# Nanobody substitutions against a Leptospiraceae nucleotidyltransferase domain-containing protein

The target was a nucleotidyltransferase domain-containing protein from a Leptospiraceae bacterium.

Target sequence: MIIQEIQNIIYKKQDEIQILCQKYHIESLRIFGSAIRKDFTMNSDIDLLVEFKKEKIPGFIGFIKIQNEISKIFERHVDLNTPEDLHDFFKEKVNKEAERIYVAA

Starting nanobody, numbered sequentially: DVQLVESGGGVVQPGGSLRLSCVASGYTIRFFSRGWYRQAPGKEREKVAHIKVTDKTRYADSAKGRFTISRDESKNTVYLQMNSLRPEDTAAYYCRAWELSTGKSYWGQGTLVTVSS

Every structure and binding outcome here was predicted from modeled complexes, not measured.

## F31L, L100P and S101A

We began with F31L, L100P and S101A, which left predicted binding about the same. Binder position 31 let go of target F60, but neighboring F32 took up that contact, perhaps compensating. In CDR3, position 100 traded target F63 for I57. The starting design remained the baseline.

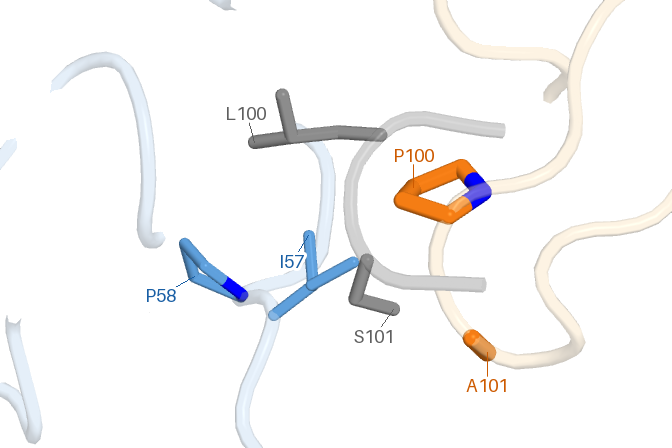
L100P and S101A near target I57 and P58, with the old binder laid onto the new pose, old side chains gray, new ones orange and target residues blue. Throughout, dashed lines are the polar contacts of just the one model drawn; the discussion ignores those that don't recur across predictions.

## K52Y, R96N and S101V

K52Y, R96N and S101V were predicted to impair binding. The binder's K52 had formed a salt bridge with target D79 and hydrogen bonds to N81 and the L80 backbone, while its R96 had paired with target E84. No reliable complex emerged, plausibly because both positive charges were gone.

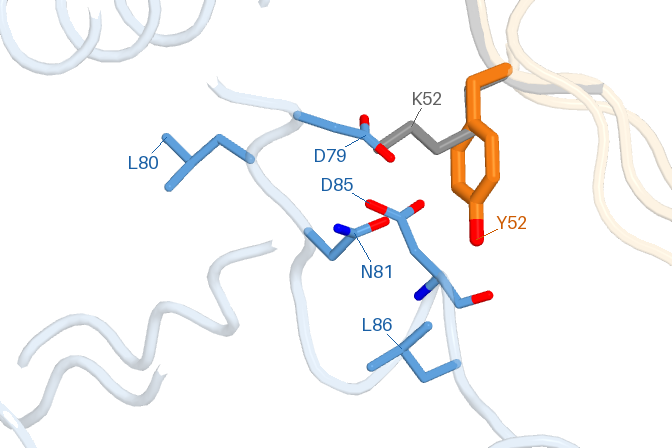
K52Y laid onto the earlier pose, near target D79, L80, N81 and D85.

## W98F and G103Q

With W98F and G103Q, the predicted effect was positive. In CDR3, phenylalanine still lay against target E84, and glutamine reached target I57, where glycine had made no lasting contact. Target D85 lost its hydrogen bond to the tryptophan but gained one from the binder's H50 to its side chain. Either substitution could have helped, and both entered the baseline.

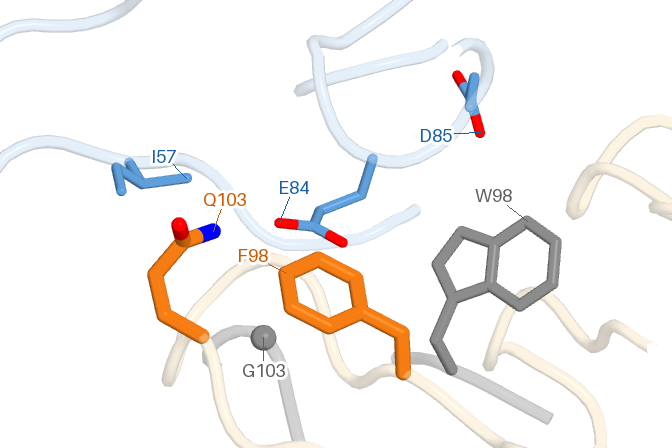
W98F and G103Q with target I57, E84 and D85.

## R58E and L100E

The design carrying R58E and L100E was predicted to bind much more weakly, and it had no dependable docking position. The binder's R58 had paired with target D79, and its L100 had rested against target I57, F63 and T82. Glutamates would probably meet repulsion at the first site and largely nonpolar surroundings at the second.

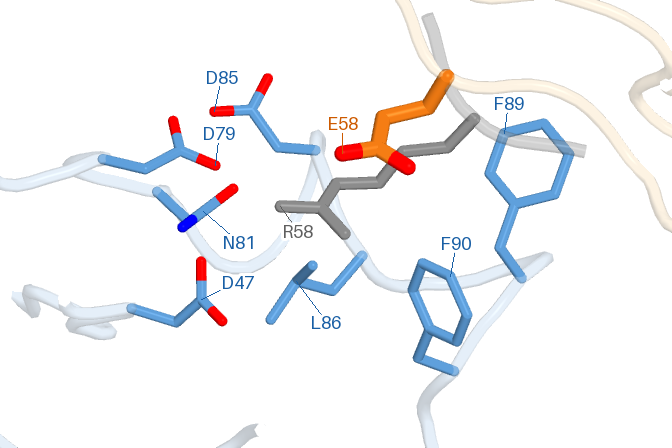
R58E with target D47, D79, N81, F89 and F90.

## Y59K and L100P

For Y59K with L100P, the predicted effect was strongly negative. The binder's Y59 had only grazed target F89, while its L100 had supplied hydrophobic packing. The new complex was too uncertain to interpret. Since proline had been tolerated earlier, suspicion fell on the lysine or the changed background.

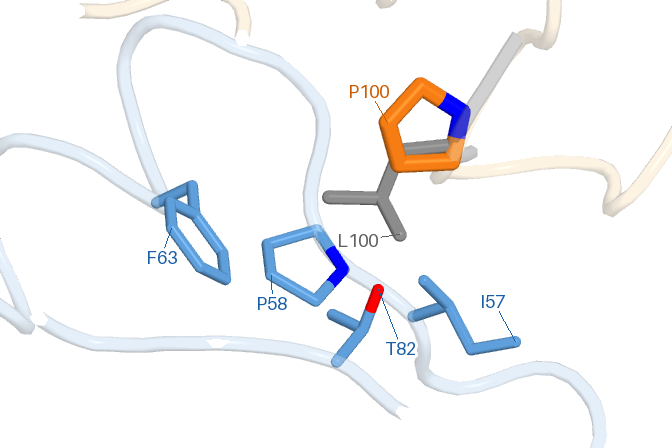
L100P with target I57, P58, F63 and T82.

## F31Y, S33Y and T54G

Next came F31Y, S33Y and T54G, predicted to weaken binding. In CDR1, Y31 only brushed target F60, where phenylalanine had packed, and Y33 added little at target D85. In CDR2, glycine gave up threonine's light contact with target I64 and Q67. Looser packing may have outweighed the contacts gained elsewhere.

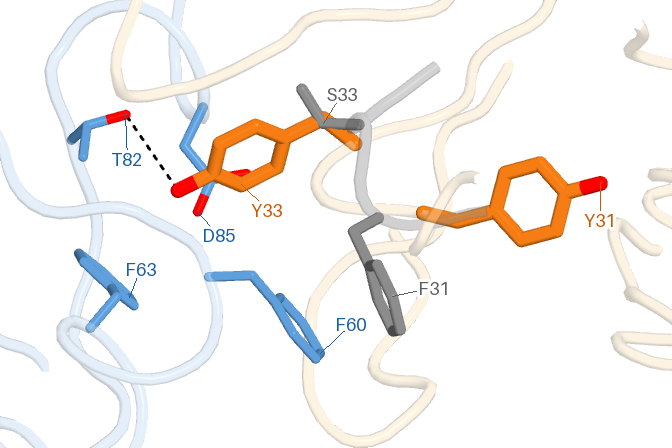
S33Y and F31Y with target F60, F63, T82 and D85.

## H50D and S101D

H50D and S101D were predicted to impair binding severely. Binder H50 had hydrogen-bonded to target D85, and aspartate put a negative charge beside that acid instead. The salt bridge from binder R96 to target E84 also disappeared. With position 101 still at the fringe, repulsion at 50 was the likelier cause.

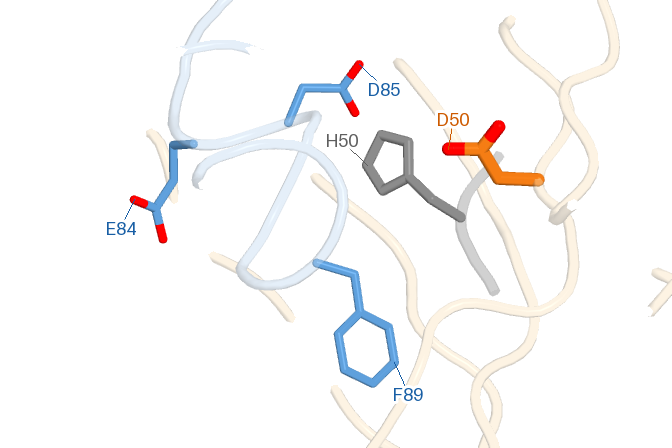
H50D with target E84, D85 and F89.

## I29V and V53L

The combination of I29V and V53L was predicted to bind more tightly. Binder position 29 had no lasting target contact before or after. At 53, in CDR2, valine had touched target F60, and the longer leucine reached F63 as well, suggesting better coverage of this aromatic patch. This design became the baseline.

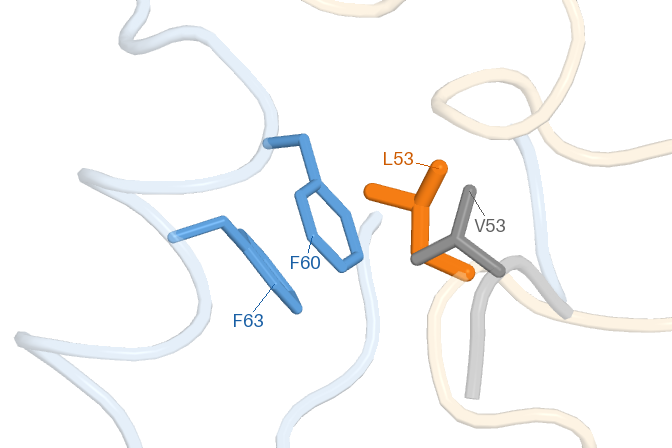
V53L with target F60 and F63.

## R30I and R58Y

R30I with R58Y had a negative predicted effect. The binder's new I30 met target F60. Its Y58 gave up arginine's salt bridge to target D79, kept contact with N81, F89 and F90, and added L86. Binder L100 also slipped off target T82. These mixed changes left the cause unclear.

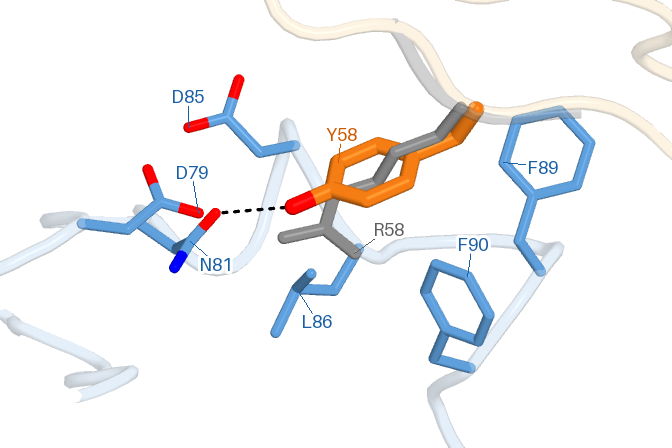
R58Y with target D79, N81, L86, F89 and F90.

## S33R and R96Q

S33R and R96Q were predicted to weaken binding greatly. The binder's R33 gained a salt bridge to target D85, but its H50 lost the hydrogen bond there, and its Q96 no longer held target E84. The new charge pair apparently could not replace the interactions that went missing.

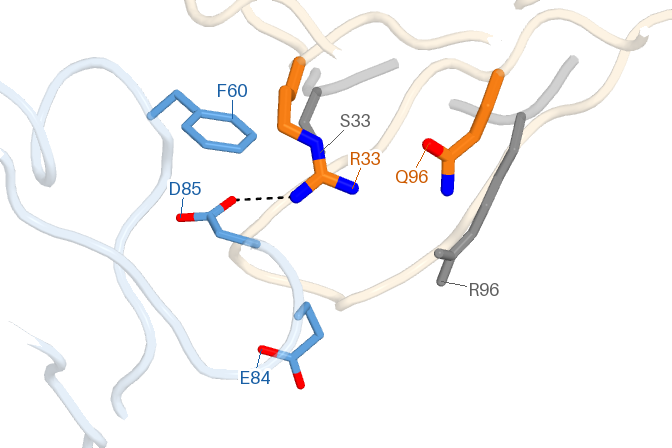
S33R and R96Q with target F60, E84 and D85.

## F31E, R34H and R58Y

Together, F31E, R34H and R58Y were predicted to improve binding greatly. This time the binder's Y58 hydrogen-bonded to target D79 as well as N81, while lying against L86, F89 and F90. A hydroxyl on an aromatic ring seemed well matched to this half-polar, half-hydrophobic site.

In CDR1, E31 drew back from target F60, R30 moved onto it, and position 34 stayed out of contact. Framework K47 gained a salt bridge to target D88. Recall that R58Y had fared differently alongside R30I, so tyrosine alone could not take the credit. All three substitutions joined the baseline.

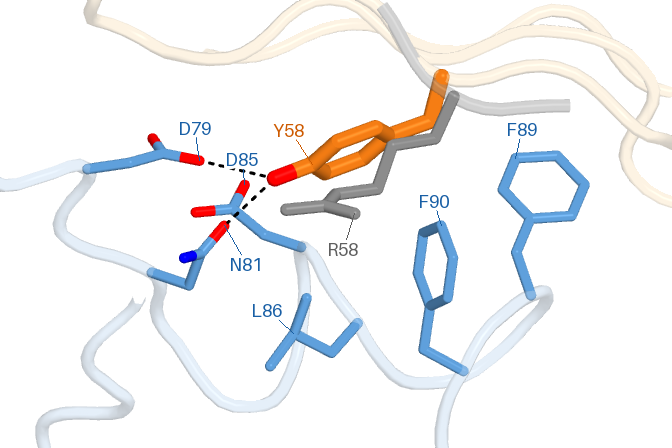
R58Y with target D79, N81, L86, F89 and F90.

## H50K, Y58N and Q103F

With H50K, Y58N and Q103F, the nanobody was predicted to bind far more weakly. These substitutions replaced the binder's partners for target D85, the F89 and F90 patch, and I57, and no credible complex formed. Asparagine was probably too small to stand in for tyrosine, though any of the three could have contributed.

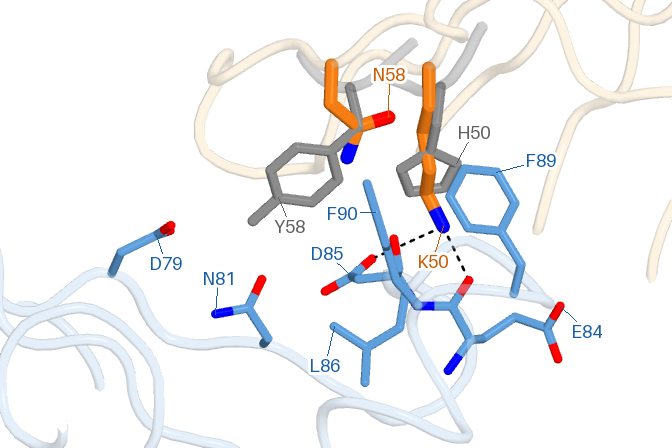
Y58N and H50K with target D79, N81, D85, F89 and F90.

## E31S and F98V

The predicted effect of E31S and F98V was negative. Binder position 31 still skimmed target F60, and position 98 still leaned on target E84, so the contacts did not explain the decline.

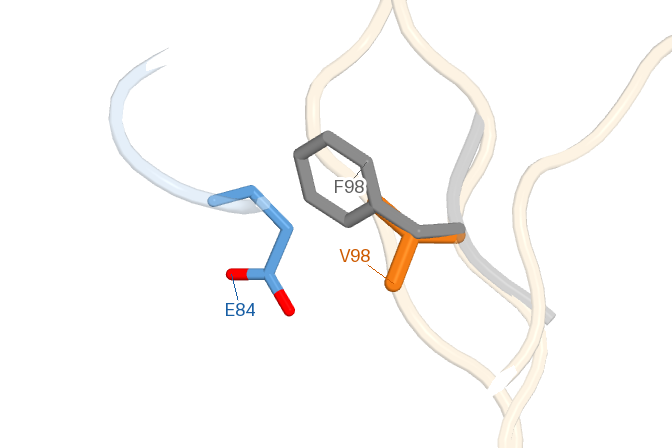
F98V with target E84.

## E31R and L100Y

E31R and L100Y were predicted to impair binding sharply. The binder's R31 packed against target F60 more than glutamate had, and its Y100 exchanged target P58 for F52 while keeping I57, F63 and T82. The contacts showed no obvious fault, although tyrosine's bulk or the charge reversal may have been costly.

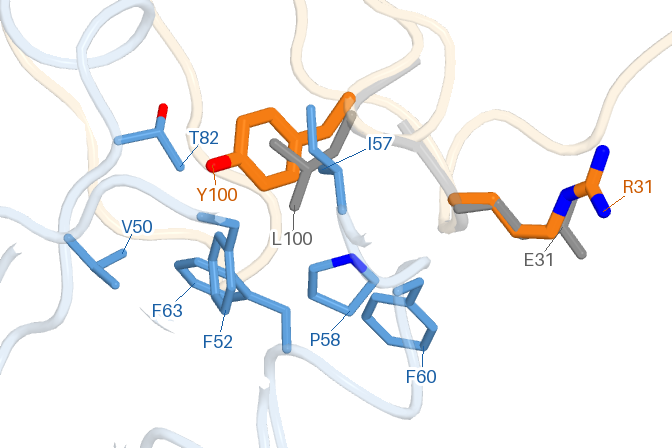
L100Y and E31R with target F52, I57, P58, F60, F63 and T82.

## E31F, L53I and Y58R

The design with E31F, L53I and Y58R was predicted to bind more weakly. The binder's F31 regained target F60, its R58 regained the salt bridge to target D79, and its I53 kept leucine's partners. However, binder K47 lost target D88. The result was consistent with a preference for E31 and Y58, although isoleucine's different shape could also have mattered.

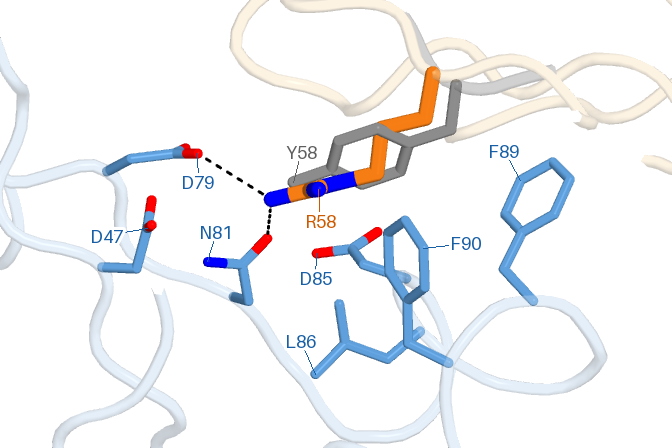
Y58R with target D79, N81, L86, F89 and F90.

## Y59K, F98W and L100Y

Y59K, F98W and L100Y had a strongly negative predicted effect. Binder positions 59 and 98 kept their contacts, but Y100 abandoned target I57 and P58 while gaining a hydrogen bond to D85. Binder K47 again lost target D88. Both Y59K and L100Y had appeared in earlier setbacks, so either could have been responsible.

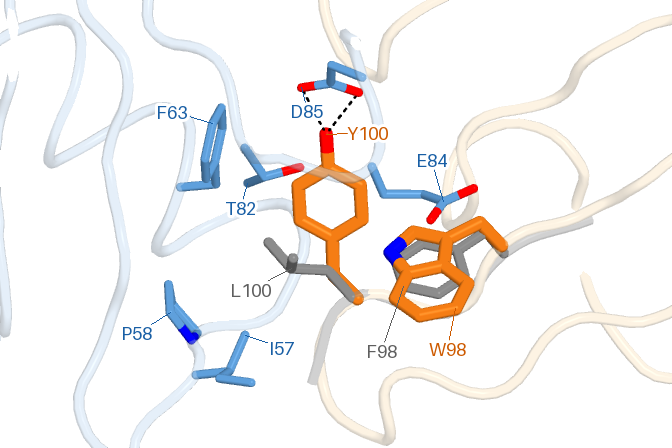
L100Y and F98W with target I57, P58, F63, T82, E84 and D85.

## What this target wants from a binder

The best design carried I29V, F31E, R34H, V53L, R58Y, W98F and G103Q. It was predicted to bind far more tightly than the start, with a confidently modeled interface.

Its sequence was: DVQLVESGGGVVQPGGSLRLSCVASGYTVREFSHGWYRQAPGKEREKVAHIKLTDKTYYADSAKGRFTISRDESKNTVYLQMNSLRPEDTAAYYCRAFELSTQKSYWGQGTLVTVSS

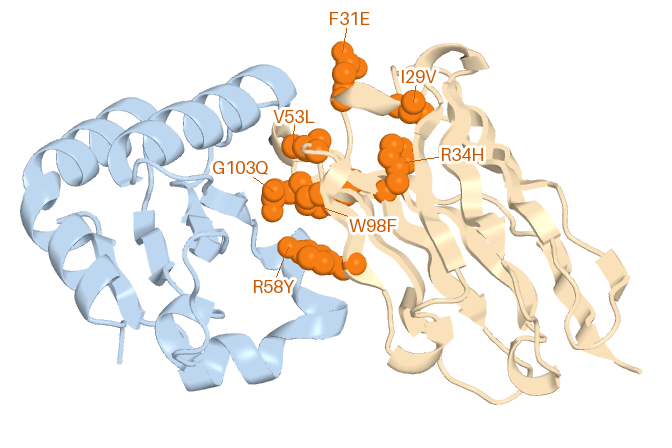
The final complex, with the target pale blue, the binder pale orange and changed side chains as orange spheres.

The predictions favored positive charges and hydrogen-bond donors facing the target's acids. Binder K52 and K56 met target D79, binder H50 met D85, binder R96 met E84, and binder K47 met D88.

They also favored well-fitted packing. Leucines at binder positions 53 and 100 covered the target's hydrophobic patch around I57, F60 and F63, flanked by binder R30, T54 and Q103, while binder F98 rested on target E84. With R30, E31 and H34 present, tyrosine at binder position 58 served both the target's polar D79 and N81 and its nonpolar L86, F89 and F90.

Because substitutions came in groups, the warnings applied to combinations. The predictions disfavored designs with acids at binder positions 50, 58 or 100, loss of K52 or R96, lysine at 59, or tyrosine at 100. Even a new salt bridge was no guarantee of tighter predicted binding when established contacts were lost along the way.